Mutating a minibinder against a Mycolicibacterium SMP-30/Gluconolactonase/LRE-like protein

The target was an SMP-30/Gluconolactonase/LRE-like region domain-containing protein from Mycolicibacterium.

Target sequence: MRWWARSASSTPRGPSASGLAVPNGLGFLPDRSTLIVSETNGSRLLAFSTEPDGSLGSPAVFADLGAGRHPDGLCIDAEGGVWVGCYDSGEFLRVIAGGTVTHRITVDHGWAVAPALGGADGRTLYLIVDDTTHEGLMRGESAGRVLQARVDVPAAPP

Starting binder: SMTLEDLLRAQEGALDEAAEAAREHGPLAFLFILSPSQRVGFMAFVEERGLLGDDPTPEEVAEALQRFKRRVRRTAEERFPEVRAQ

All structures and binding changes here were computed by prediction, and none was measured.

The first mutant combined M2V, A10R, M43D and R79E in the binder. Met2 had lain against the target's Phe48 and Leu56, Met43 against its Trp3, and Arg79 against its Val22 and Pro23, while Ala10 had no consistent partner. The modelled interface deteriorated sharply, and the binder could no longer be placed reliably. With four simultaneous changes, the loss could not be assigned to any one.

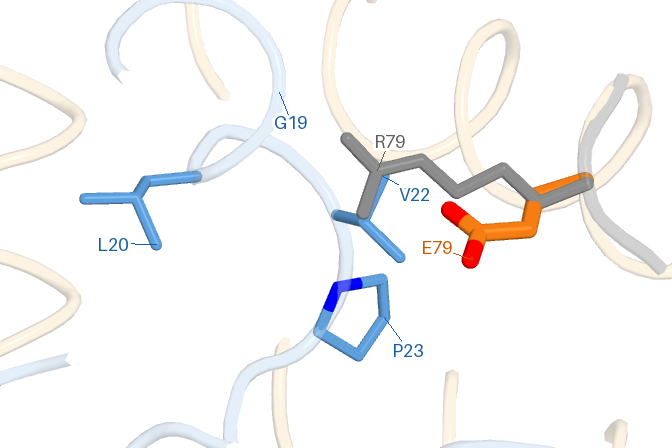
R79E near target Gly19, Leu20, Val22 and Pro23, with the old side chain gray, the new one orange and target residues blue. Each close-up shows one of several predicted models, with close polar atoms joined by dashes; the text follows the consensus of the predictions, so the two can differ.

Q11F replaced a glutamine in the binder's first helix that touched target Pro23 and hydrogen bonded to Asn24. It was predicted to be strongly deleterious, leaving no trustworthy binding mode. A phenyl ring cannot make those bonds and may have been too bulky beside this loop.

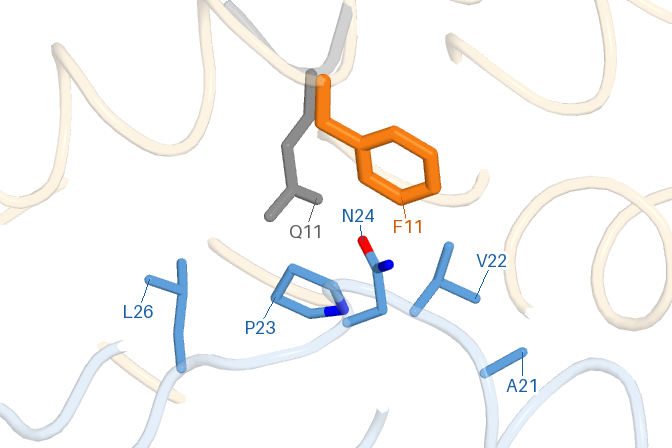
Q11F overlaid on the earlier pose, near target Val22, Pro23 and Asn24.

F68L changed a residue in the binder's fourth helix that rested on target Val22. This mutant was a much poorer predicted binder, with an uncertain placement. Leucine is also hydrophobic, so the ring's size or shape probably mattered.

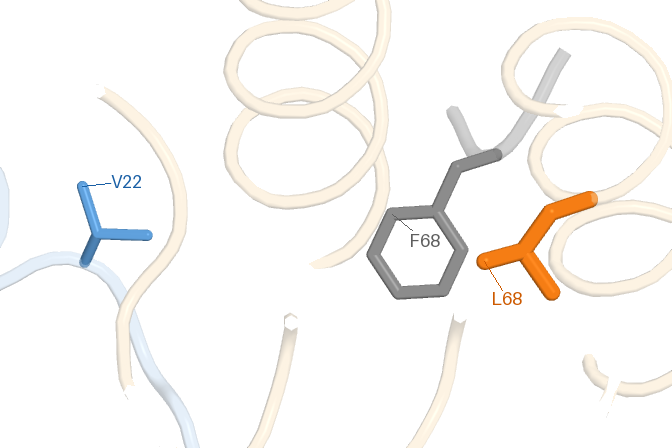
F68L beside target Val22.

P36R removed the proline that opened the binder's third helix and sat against target Tyr87 and Trp111. The mutant underperformed badly in silico. Arginine still reached both rings and added a salt bridge to target Asp130, but binder Ser35 lost its hydrogen bond to Asn24. Proline's rigidity may have positioned this segment in a way that a new charge pair could not replace.

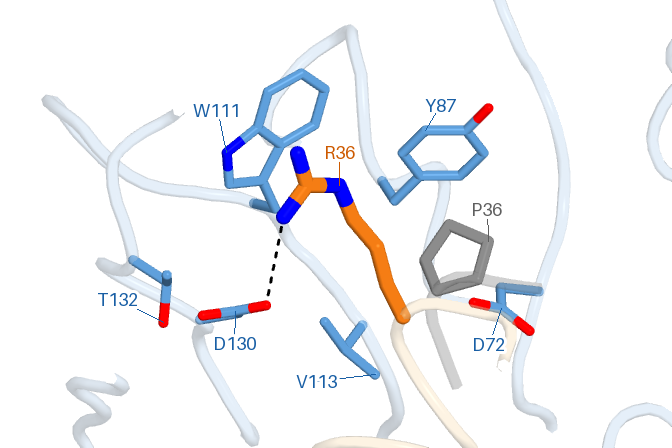
P36R among target Tyr87, Trp111, Val113 and Asp130.

Next door, S35N enlarged the loop serine that hydrogen bonded to target Asn24. The modelled interface deteriorated greatly. The asparagine only grazed Asn24 and Asp72, and binder Gln11 also lost a bond to Asn24. This polar cluster apparently needed the short reach of a hydroxyl.

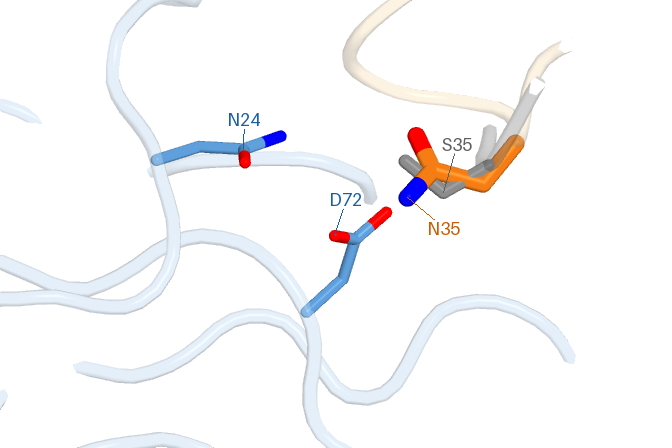
S35N with target Asn24 and Asp72.

R39T shortened a third-helix arginine that only brushed target Trp111. It was predicted to be neutral and was not kept. Threonine found no lasting partner, but there had probably been little to lose in this design.

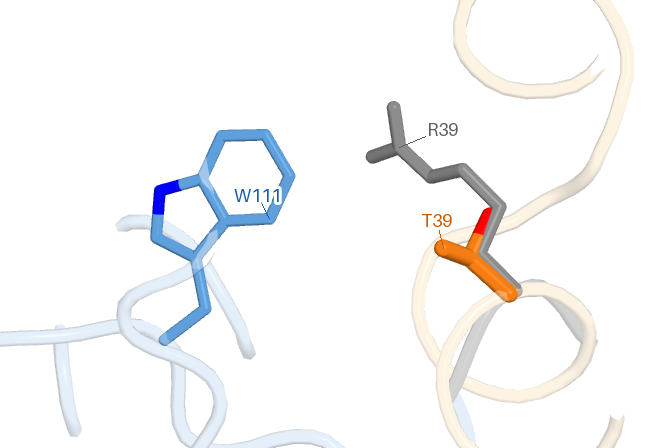
R39T near target Trp111.

R39N, F45I, D55S and F80Y came together. Binder Arg39, Phe45 and Asp55 had marginal contact with target Trp111, Ser18 and Met1 respectively, whereas Phe80 nestled against Pro23, Leu26, Gly27 and Phe28. The combination was a far poorer predicted binder and had no dependable pose. Adding a hydroxyl to that nonpolar patch was a plausible cause, although F80Y was never tested alone.

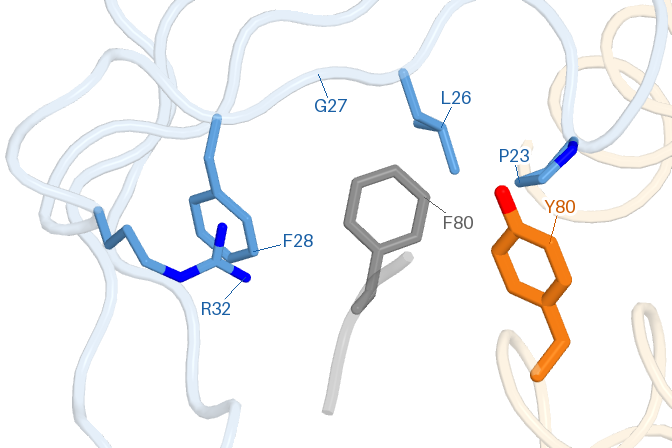
F80Y overlaid on the earlier pose, near target Pro23, Leu26, Gly27 and Phe28.

L7E put a charge in the binder's first helix, where leucine had leaned on target Leu56. The predicted effect was severely deleterious, and no convincing complex formed. Burying a carboxylate against a hydrophobic surface would have cost it its hydration with little in return.

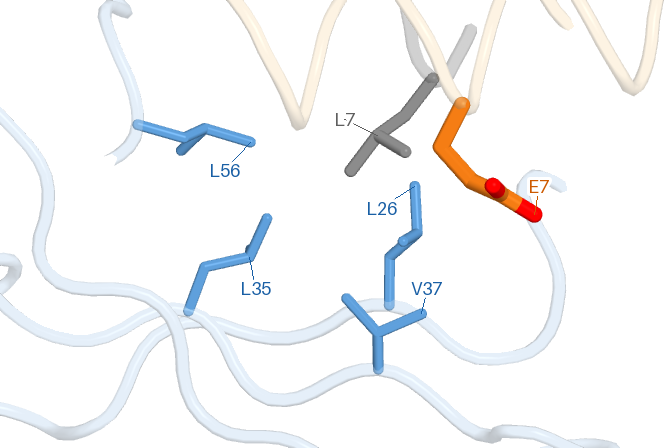
L7E overlaid on the earlier pose, near target Leu26, Leu35, Val37 and Leu56.

A76K lengthened a fourth-helix alanine that touched target Pro23. The modelled interface improved, and this mutant replaced the start as the working design. Lysine lay against target Val22, presumably using the hydrocarbon part of its side chain. Bonding around target Asn24 also shifted: binder Gln38 gained a hydrogen bond, Gln11 traded one for packing, and Ser37 switched to the Asn24 backbone. That rearrangement may have contributed as well.

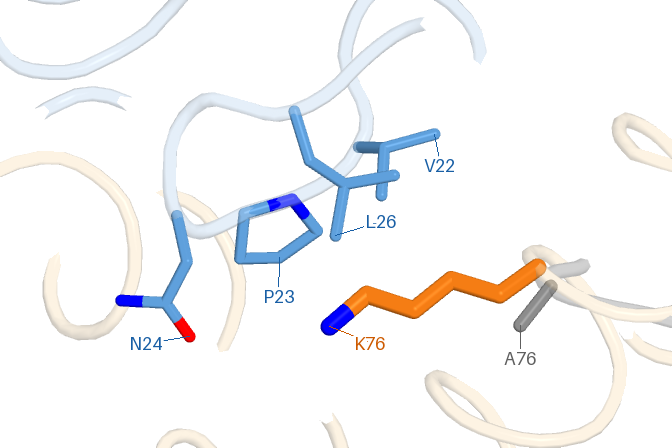
A76K beside target Val22, Pro23, Asn24 and Leu26.

On that background, L8Q altered a first-helix leucine that just reached target Leu26. It underperformed the working design by a wide margin in silico, with no reliable placement. So light a contact did not explain the loss, though the leucine may have supported the binder's own fold.

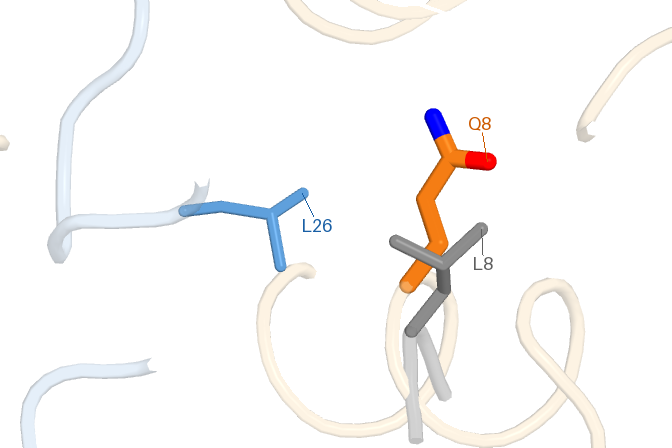
L8Q near target Leu26.

F68M revisited binder Phe68, which now only skimmed target Pro23. The result was a poorer predicted binder. Methionine grazed Val22, while binder Gln11 and Ser37 lost contacts with Asn24. Together with F68L, this suggested that the aromatic ring helped hold nearby parts of the binder in position.

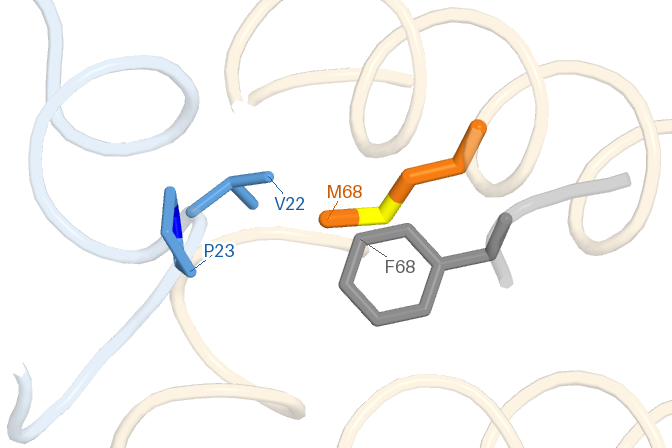
F68M with target Val22 and Pro23.

S37R replaced a third-helix serine that hydrogen bonded to target Asp72 and the backbone of Asn24. The modelled interface deteriorated drastically, and the binding mode became uncertain. Arginine might seem a good partner for aspartate, but there was probably no room for it.

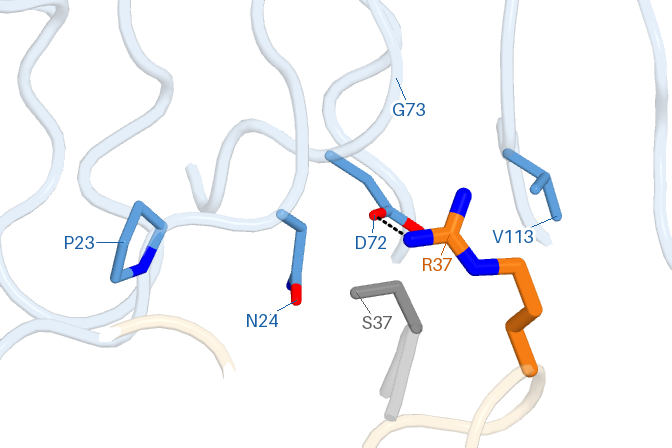
S37R among target Asn24, Asp72, Gly73 and Val113.

M2V was then tried alone. Binder Met2 had both a backbone hydrogen bond and packing contact with target Leu56. The mutation was predicted to be highly deleterious. Valine kept the backbone bond but lost the packing, suggesting that a short, branched side chain could not reach across this surface.

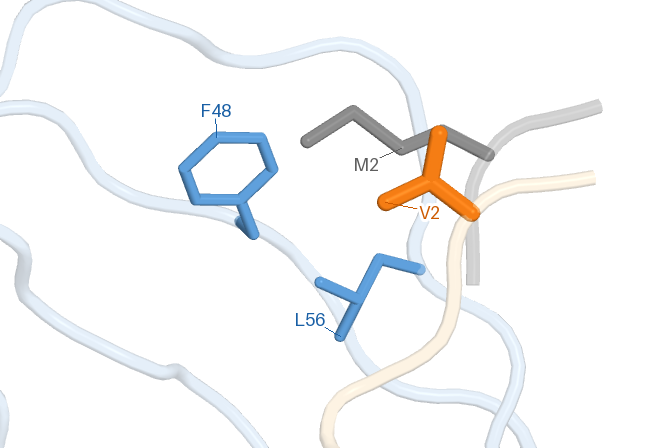
M2V near target Phe48 and Leu56.

S37H offered a different replacement for the serine bonded to target Asn24 and Asp72. This mutant also fell far behind the working design in silico. Histidine bonded to Asn24 and touched target Ala114, but the Asp72 bonds disappeared, as did those from binder Ser35 and Gln38 to Asn24. As with arginine, extra bulk seemed to disrupt a closely fitted site.

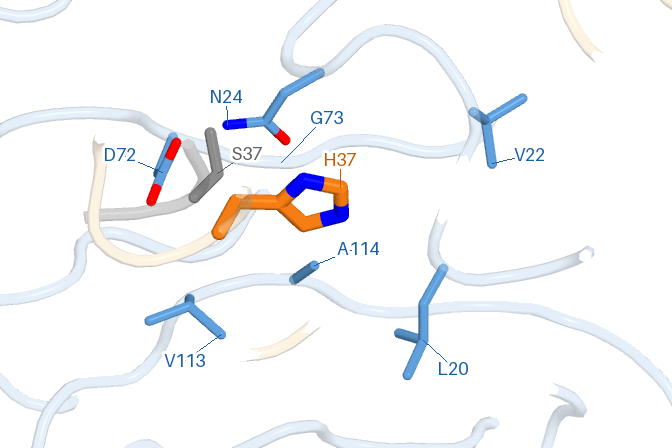
S37H among target Asn24, Asp72, Val113 and Ala114.

E47L changed a third-helix glutamate with only glancing contact to target Met1. The modelled interface deteriorated. Leucine merely brushed target Arg2 and Ala5, and binder Ala44 came away from Ser18. An acid may have suited the target's arginine-containing N-terminal segment better than a hydrophobic group did.

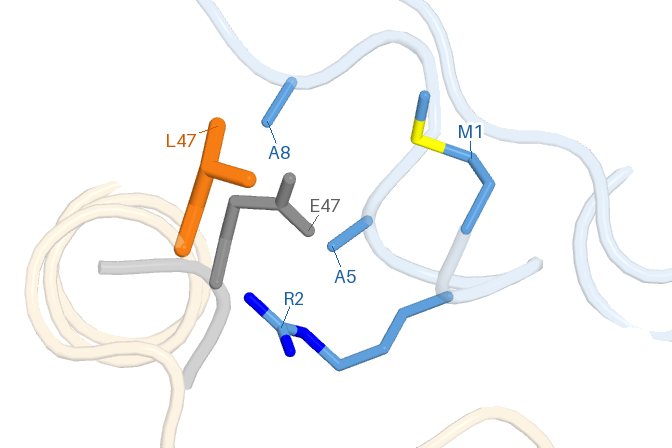
E47L near target Met1, Arg2, Ala5 and Ala8.

R79E, this time by itself, reversed the charge of a fourth-helix arginine lying on target Val22. It was predicted to be deleterious. Glutamate made no persistent contact, and binder Ser35 and Gln38 lost their bonds to Asn24. Arginine's longer side chain had probably helped steady the binder against this loop.

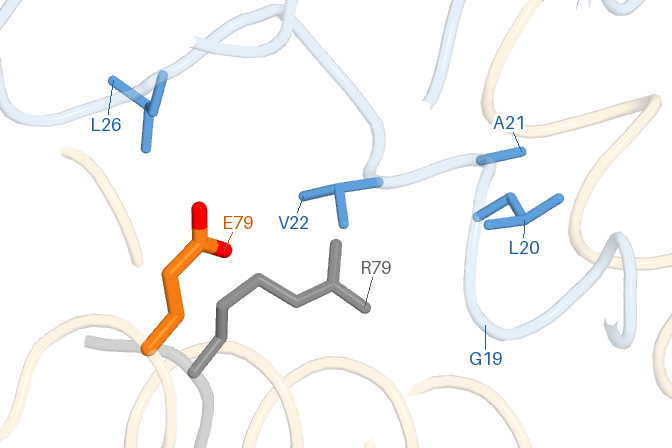
R79E near target Leu20, Ala21, Val22 and Leu26.

M43Q swapped a third-helix methionine that sat loosely near target Trp3 and Ser142. The mutant outperformed the working design in silico and took its place, retaining A76K. Glutamine settled against target Trp3 and Trp4, while binder Leu7 gained contact with Phe48 and Phe32 with Met138. A neutral amide can lie against aromatic rings while tolerating water, which may have suited this spot.

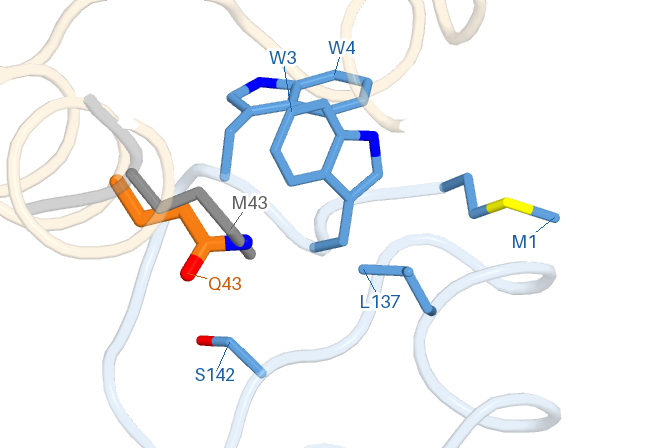
M43Q with target Trp3, Trp4, Leu137 and Ser142.

M2Q, L4I, F30Y and F32Y were added as a group. Binder Met2 had contacted target Leu56, Leu4 had met Phe28 and Gly54, and the second-helix residues Phe30 and Phe32 had touched Trp3 and Met138 respectively. This was a better predicted binder, and all four mutations were kept. Gln2 preserved both the backbone bond and the packing that valine had lost, consistent with a need for length. Ile4 reached target Leu56 in addition to its old partners, Tyr30 stayed on Trp3, and Tyr32 hydrogen bonded to the backbone of Leu137. Binder Arg39 also gained a bond to Ser142. Any of these could have helped, but none of the mutations was isolated.

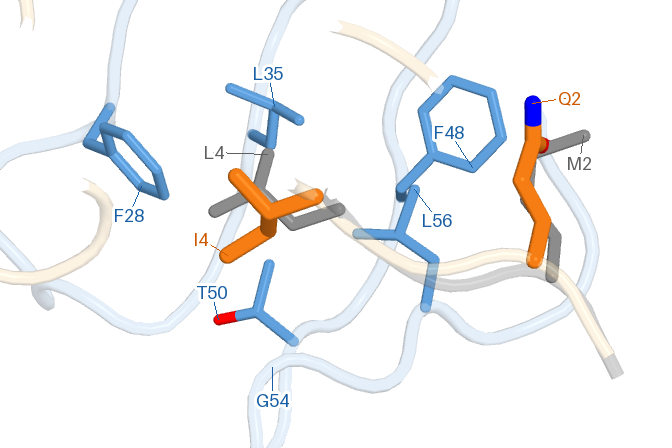
L4I and M2Q near target Phe28, Phe48, Gly54 and Leu56.

That mutant was the best overall, carrying M2Q, L4I, F30Y, F32Y, M43Q and A76K. It was a far better predicted binder than the start, with a confidently modelled interface.

Final binder: SQTIEDLLRAQEGALDEAAEAAREHGPLAYLYILSPSQRVGFQAFVEERGLLGDDPTPEEVAEALQRFKRRVRRTKEERFPEVRAQ

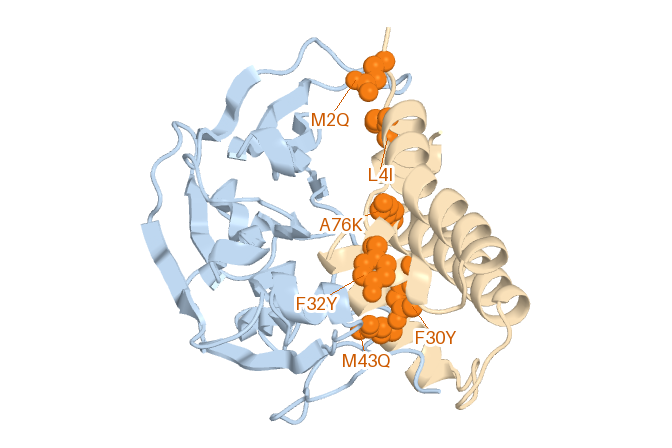
The final complex, with the target pale blue, the binder pale orange and side chains that differ from the start as orange spheres.

Taken together, the predictions favored a close polar fit around target Asn24 and Asp72. That meant small serines at binder positions 35 and 37, glutamines at 11 and 38, and Pro36 against target Tyr87 and Trp111. Every larger replacement tried at 11, 35, 36 or 37 fared much worse, even when it added a salt bridge.

On the target's nonpolar surface around Leu26, Phe28 and Leu56, they favored hydrophobic binder residues such as Ile4, Leu7, Leu8 and Phe80, plus a long, unbranched side chain at position 2. Near target Val22 and Pro23, the preferred choices were the long Lys76 and Arg79 and the aromatic Phe68. By target Trp3 and Trp4, Gln43 was favored over methionine, while Tyr30 and Tyr32 were supported only as part of a group.

The changes the predictions discouraged were acids at binder positions 7 and 79, a polar residue at 8, valine at 2, and leucine in place of Glu47, which ended up paired with target Arg6. They also argued against treating light contact as freedom to mutate: position 39 tolerated threonine in the starting design, but 8, 47 and 68 all lost ground when changed.